Fitting a helical minibinder to a bacterial polyketide cyclase family protein

A surface that mixes hydrocarbon with polar groups poses two chemical problems at once. A binder must cover the greasy side chains, and it must also compensate any polar atoms that it takes away from water. The site considered here is such a surface, built from helices, strands and loops of a bacterial protein in the polyketide cyclase / dehydrase and lipid transport family.

Target sequence: MGDCYNKIEIHSPISDVWNTISNFHDMTWATGVTINVSKVGDKEGTEIGAKRVINGAIHETLTNFDPEKFTFSYSIDHGSGPVSNFVRNYFVVVKLTSTESGTLVEWHSSFESDNDNDVKGFIYPMYSTLLSALKKTLS

Starting minibinder, 77 residues: SDIEEVLAAFLEGAFQIAFSFADRADSQKEAEEIMDKGYELAKEKKKEFLKEAPKLSKEEQEELAEELLEELYEELQ

All structures and binding outcomes described here are computed predictions, not measurements.

The starting binder presents two helices. On helix 1, Leu11, Phe15 and Phe19 meet a largely nonpolar stretch that includes target Ile35, Phe122 and Met126. Helix 2 runs from target His59, past Ser80 and Pro82, to Phe122. Each step applies a set of edits to the reference, meaning the best design so far. Edited residues always belong to the binder.

1. Relative to the starting reference, Gln28→Glu with Met35→Phe strengthens the predicted association with the target. Glu28 keeps the hydrogen bond that glutamine makes to target His59, though it loses the packing against that residue. Phe35 retains methionine's contact with target Ser80 and adds Ala57, while binder Gln16 slips off target Val33. A carboxylate is a good partner for histidine, and a rigid ring may cover a small alanine better than a flexible chain does, so either edit could supply the gain. Both are carried forward.

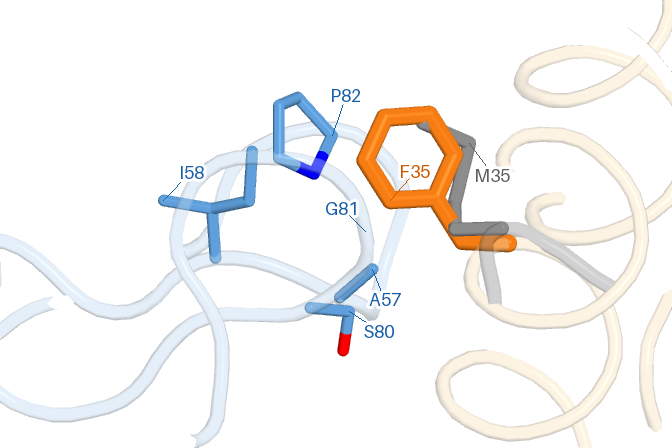
Met35→Phe beside target Ala57, Ile58 and Ser80, with the old side chain in gray, the new one in orange and target residues in blue. Each close-up shows one of several predicted models, with close polar atoms joined by dashes; a bond that most other predictions lack is treated as absent in the text.

2. The combination of Phe15→Val, Asp23→Lys and Glu32→Asp is a heavy loser for predicted binding. In the reference, Phe15 lies in the nonpolar patch, Asp23 hydrogen-bonds to target Asn36, and Glu32 bonds to target His78 while resting against Ala57 and Ser80. The variant cannot be placed reliably on the target, so any explanation rests on these old contacts. Valine offers less surface, lysine replaces an acceptor with a donor, and aspartate may fall short of the histidine.

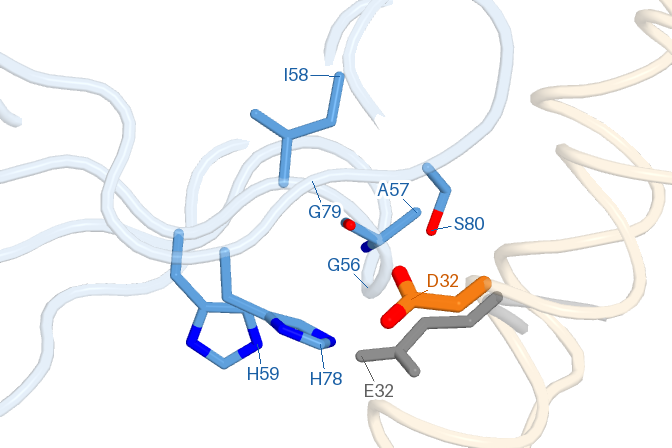
Glu32→Asp, overlaid on the reference pose, near target Ala57, His78 and Ser80.

3. Leu11→Phe and Tyr39→Gln, evaluated together, hurt modelled binding badly. Leu11 and Tyr39 both touch target Phe122 in the reference, with the leucine also meeting target Pro125 and the tyrosine covering Gly81 and Pro82. No dependable complex emerges after the edits. Phenylalanine may crowd the space that leucine fits, or glutamine may be too narrow and polar to replace an aromatic face.

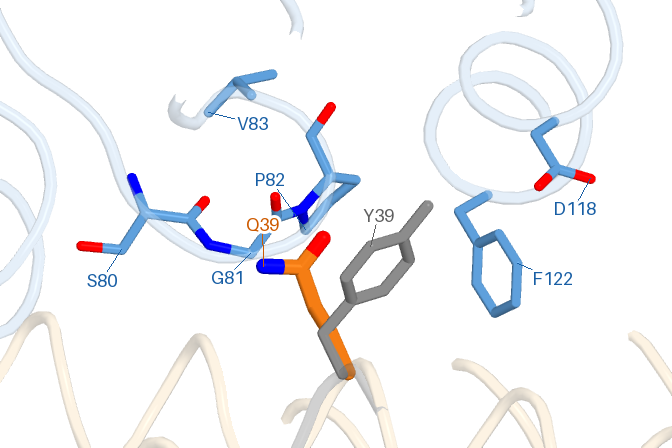
Tyr39→Gln, overlaid on the reference pose, near target Gly81, Pro82 and Phe122.

4. With Glu32→Asn, Phe35→Arg and Lys46→Glu, predicted affinity sinks far below that of the reference. Glu32 and Phe35 share the surface of target Ala57 and Ser80, whereas Lys46 only grazes target Phe122. The new contacts are uncertain, but arginine would bring a charge where a nonpolar ring sits, and the shorter asparagine might lose the hydrogen bond to target His78.

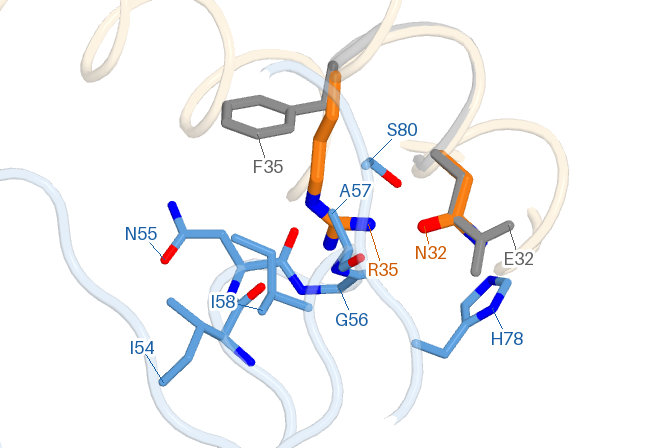
Phe35→Arg and Glu32→Asn, set on the reference pose, with target Ala57, His78 and Ser80.

5. Compared with the reference, Ala22→Leu with Tyr39→Thr greatly weakens the computed association. Ala22 lies just within reach of target Asn55, and Tyr39 spans target Gly81, Pro82 and Phe122. Threonine is probably too short to cover that span, and its β-branch is unfavorable in a helix. The variant has no well-defined placement, however, and crowding by Leu22 remains another possible cause.

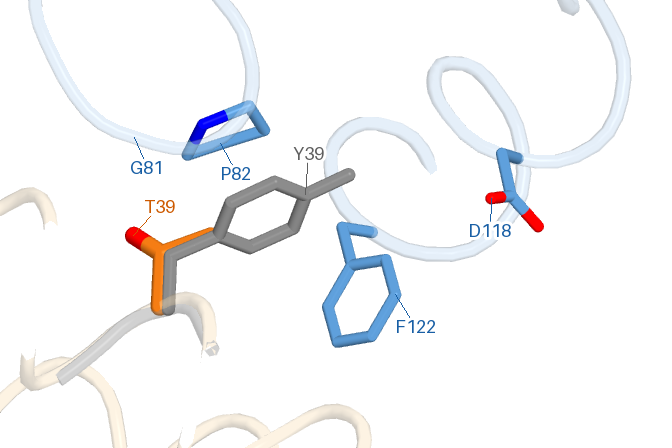
Tyr39→Thr, superimposed on the reference pose, beside target Pro82, Asp118 and Phe122.

6. Glu12→His, Ala31→Ser and Lys46→Arg together lose by a wide margin in predicted binding. In the reference, Glu12 leans on target Thr129, Ala31 sits against target Gly56, and Lys46 is peripheral. Alanine against glycine allows a very close approach, which even an added hydroxyl might disturb, and both serine and histidine favor helices less than the residues they replace. Without a credible bound structure, these possibilities cannot be separated.

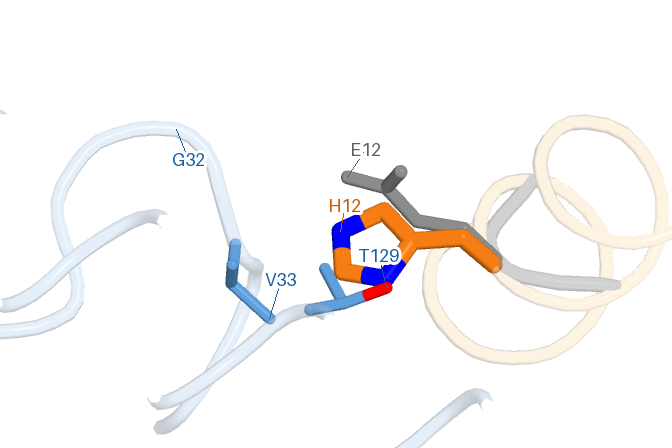
Glu12→His, set on the reference pose, near target Gly32, Val33 and Thr129.

7. Evaluation of Asp36→Ala with Lys46→Arg shows severe harm to predicted binding. Asp36 hydrogen-bonds to the backbone of target Gly81, which alanine's methyl group cannot do, and arginine enlarges a side chain that only brushes target Phe122. The variant's position on the target is unresolved. The backbone bond may matter in this reference, but the paired edits do not establish that.

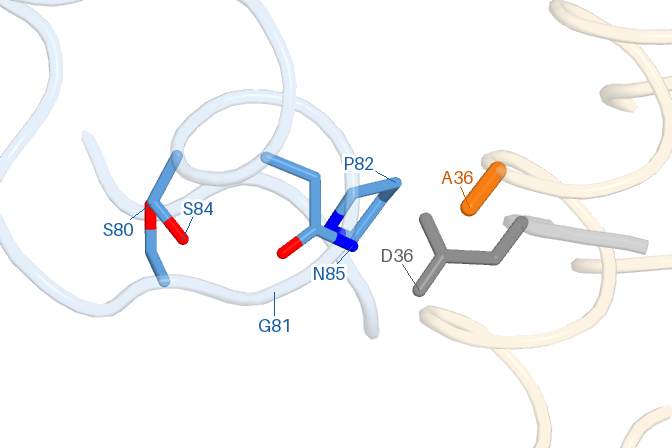
Asp36→Ala beside target Ser80, Gly81, Pro82 and Asn85.

8. The expected affinity of the Phe19→Leu, Glu32→Phe and Lys46→Glu variant falls below that of the reference. Phe19 nestles among target Thr34, Ile35 and Asn55, and its backbone hydrogen-bonds to that asparagine. Leucine could keep a backbone bond but would fill less space, while Phe32 cannot reproduce the side-chain bond to target His78. Glu46 also reverses a charge near target Phe122. No trustworthy geometry is available to show which change matters.

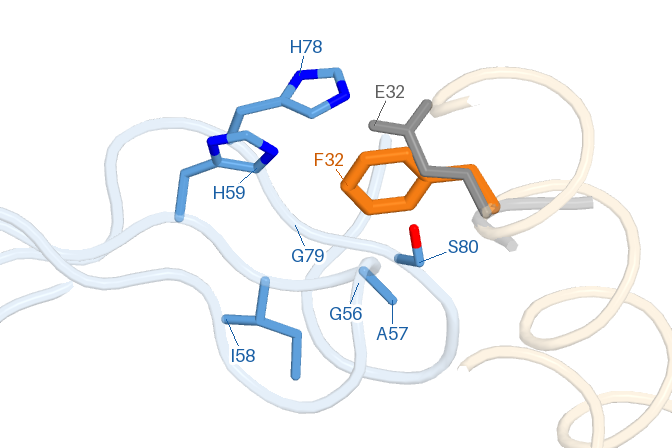
Glu32→Phe, overlaid on the reference pose, with target Ala57, His78 and Ser80.

9. Relative to the reference, Glu12→Ala, Gln16→His and Asp36→Ser sharply weaken the modelled association. Before the edits, Glu12 contacts target Thr129, Gln16 skims target Gly32 and Thr34, and Asp36 bonds to the backbone of target Gly81. Afterward, no convincing arrangement is found. Shortening residue 12 and removing the carboxylate at 36 may loosen both helices at once. The design from step 1 remains the reference.

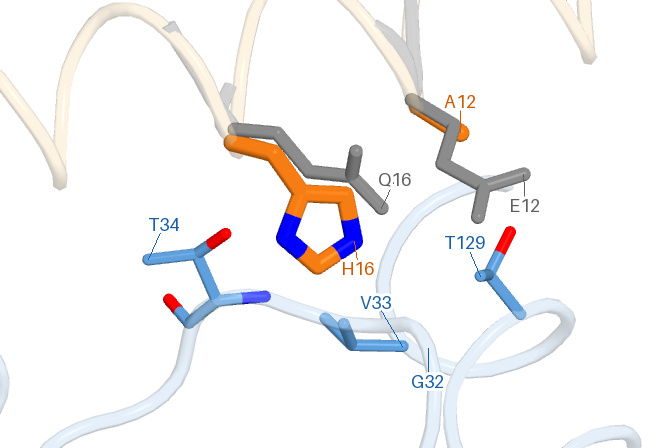
Gln16→His and Glu12→Ala, set on the reference pose, near target Gly32, Thr34 and Thr129.

10. Ser20→Lys with Arg24→Glu is a large winner for predicted binding. Direct contacts do not explain it: Ser20 grazes target Thr34 and Asn55, Lys20 grazes only Thr34, and neither residue at 24 keeps a steady contact. Elsewhere, binder Phe15 gains target Val33 and Leu130, and binder Glu28 gains Ala57. Binder Leu11, Phe19 and Ala31 lose target Phe122, Thr34 and Gly56, respectively. Lys20 and Glu24 lie about one helical turn apart, so they might form a salt bridge that steadies helix 1, or the altered charges might shift how the binder sits. Both edits enter the reference.

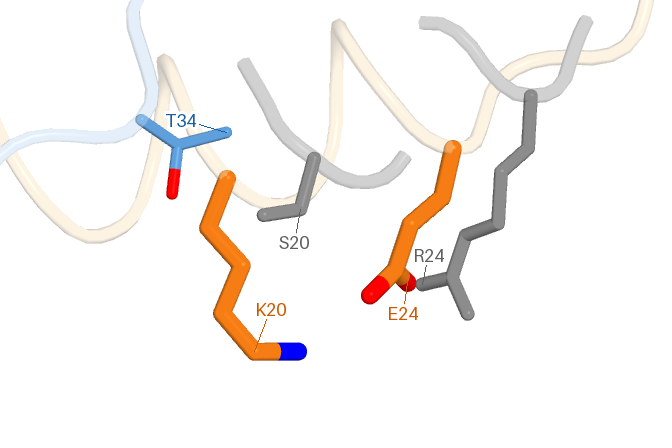
Ser20→Lys and Arg24→Glu with target Thr34.

11. Tested as a pair, Phe15→His and Glu32→Trp greatly hurt computed binding. Phe15 now occupies a mostly hydrophobic cluster of target Val33, Met126, Thr129 and Leu130, while Glu32 has only a glancing contact with target Ala57. Histidine keeps a flat ring, but its nitrogens are costly to bury without partners. That is a plausible cause, although the variant cannot be positioned with assurance and the bulky tryptophan may also interfere.

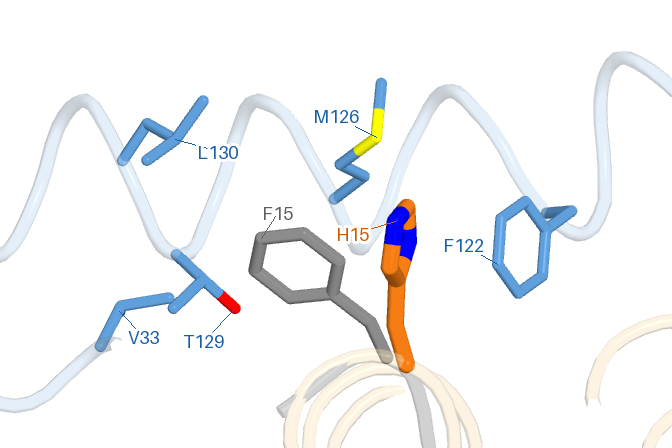
Phe15→His, overlaid on the reference pose, among target Val33, Met126, Thr129 and Leu130.

12. With Phe19→Ser and Tyr39→Leu, expected affinity drops far below the reference level. Here Phe19 rests against target Ile35, Asn55 and Ile58, and Tyr39 meets target Phe86 and Phe122. The edits remove an aromatic ring from each helix and leave the binding mode undetermined. Serine probably leaves a gap, and leucine, although hydrophobic, may match two phenyl rings less well than tyrosine does.

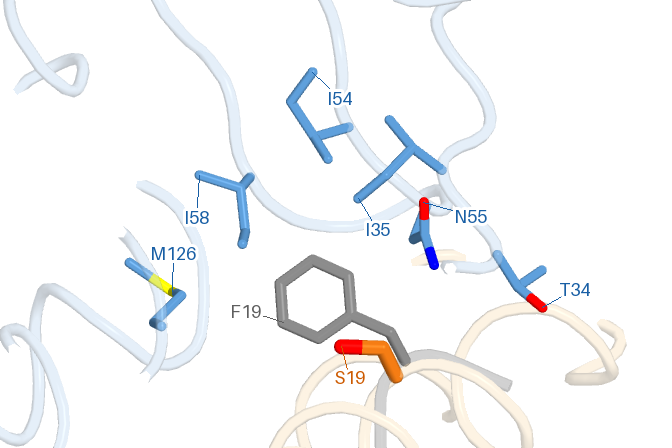
Phe19→Ser, superimposed on the reference pose, beside target Ile35, Asn55 and Ile58.

13. Against the same reference, Phe15→Ala, Tyr39→Ile and Glu40→Val strongly weaken the predicted association. Alanine would vacate most of the space beside target Met126 and Leu130. Isoleucine replaces the ring that meets target Phe86 and Phe122, and valine replaces a glutamate that scarcely reaches Phe86. With no reliable complex to inspect, lost aromatic packing and two new β-branched residues in helix 2 are both reasonable explanations.

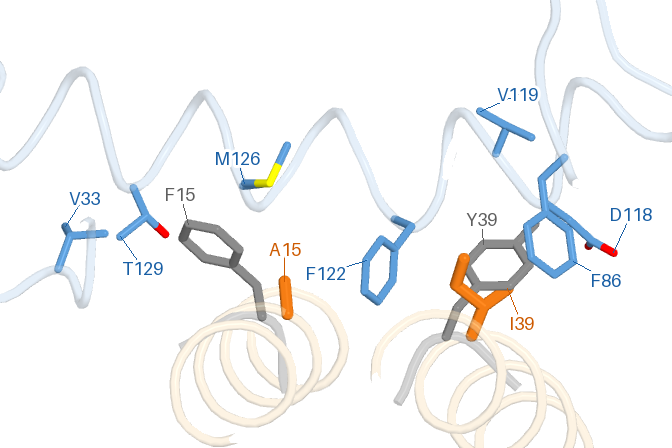
Tyr39→Ile and Phe15→Ala with target Val33, Phe86, Phe122 and Met126.

14. The set Phe15→Leu, Glu28→Thr and Glu32→Trp is a heavy loser for modelled binding. Leucine preserves the nonpolar character of Phe15 but may underfill its site. Threonine probably cannot match the reach of Glu28, which touches target Ala57 and hydrogen-bonds to His59, and tryptophan adds bulk where Glu32 makes little contact. The new interface is unresolved, so this step does not show whether leucine alone would be tolerated.

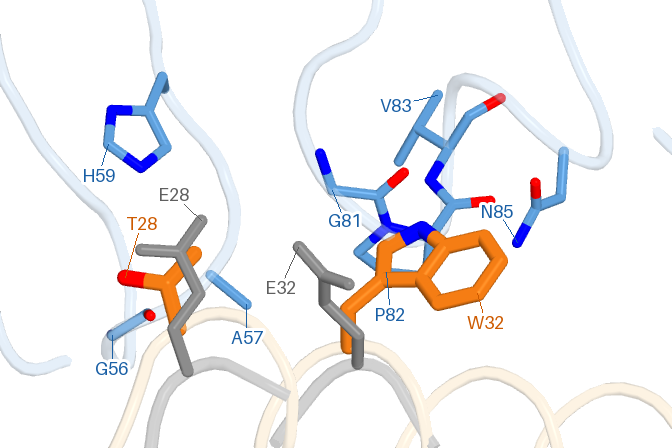
Glu28→Thr and Glu32→Trp, set on the reference pose, near target Ala57, His59 and Pro82.

15. Leu11→Ile, Asp23→Glu and Glu32→Arg, evaluated together, hurt predicted binding severely. Leu11 lies against target Pro125, and Asp23 contacts target Thr34 while hydrogen-bonding to Asn36. The edits at these positions look conservative, yet moving a branch or adding a methylene can spoil a close fit. Arg32 also reverses a charge near target Ala57. The variant's placement is too uncertain to decide among these causes.

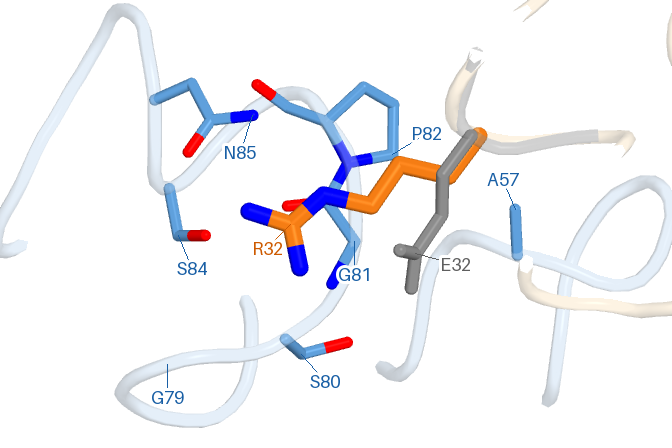
Glu32→Arg, overlaid on the reference pose, with target Ala57, Ser80 and Pro82.

16. The predicted affinity of the Gln16→Arg, Asp36→Ala and Glu40→Leu variant rises above that of the reference. Gln16 only skims target Gly32, Val33 and Thr129, whereas Arg16 hydrogen-bonds to the Gly32 backbone. Asp36, which in this reference bonds to target Asn85 and touches Phe86, gives way to an alanine against target Pro82. Leu40 makes real contact with target Phe86, where glutamate has little. These gains apparently outweigh the losses, which include binder Glu12 leaving target Pro125 and binder Glu28 leaving Ala57. Asp36→Ala also appears in the unfavorable step 7, so either its effect depends on context or Lys46→Arg accounts for that result. All three edits are kept.

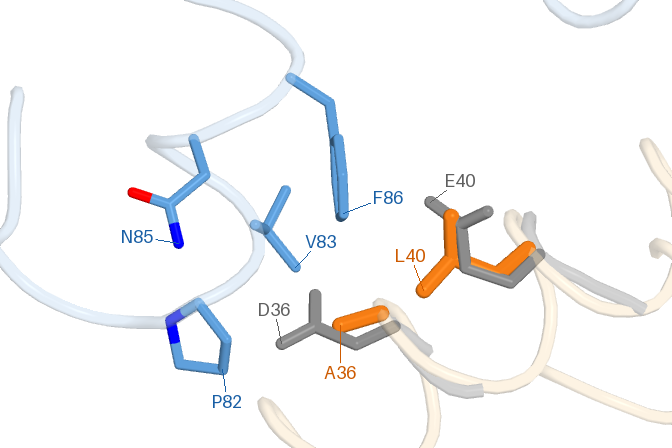
Asp36→Ala and Glu40→Leu beside target Pro82, Val83, Asn85 and Phe86.

The best design is the product of step 16, and it is predicted to bind far better than the start, with a confidently modelled interface. It carries Gln16→Arg, Ser20→Lys, Arg24→Glu, Gln28→Glu, Met35→Phe, Asp36→Ala and Glu40→Leu.

Final sequence: SDIEEVLAAFLEGAFRIAFKFADEADSEKEAEEIFAKGYLLAKEKKKEFLKEAPKLSKEEQEELAEELLEELYEELQ

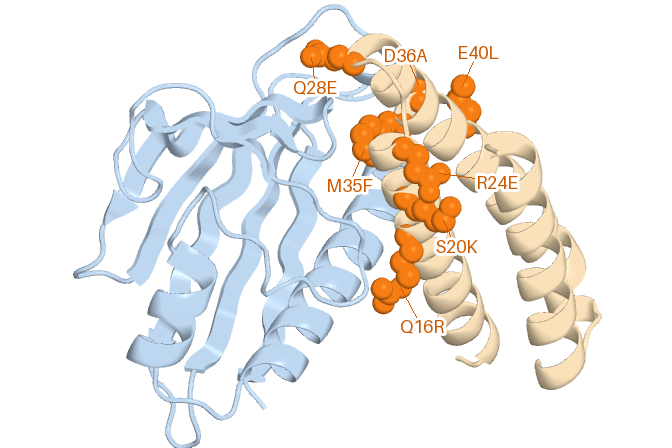
The whole final complex, with the target in pale blue, the binder in pale orange and side chains that differ from the start as orange spheres.

For this target, the predictions favor an aromatic core spread over both binder helices. Phe15 covers target Val33, Met126 and Leu130; Phe19 meets target Ile35 and Asn55; Phe35 lies over target Ala57 and Ile58; and Tyr39 meets target Phe86 and Phe122. Aliphatic groups extend this core, with binder Leu11 and Ala42 at target Phe122, Ala36 at target Pro82, and Leu40 at target Phe86.

Around the core, the predictions favor polar side chains of suitable reach: binder Arg16 to the backbone of target Gly32, Asp23 to target Asn36, Glu28 to target His59, and Lys43 in a salt bridge with target Asp118. They also favor the binder's Lys20 and Glu24 as a pair, despite their minimal contact. They disfavor variants that shrink the core rings or make them polar, and every variant that replaces binder Glu32 or Lys46 fares worse. Because no edit is tested alone, these cautions apply most firmly to the combinations tried, with the repeated losses involving binder Phe15 and Tyr39 giving good reason to keep both rings.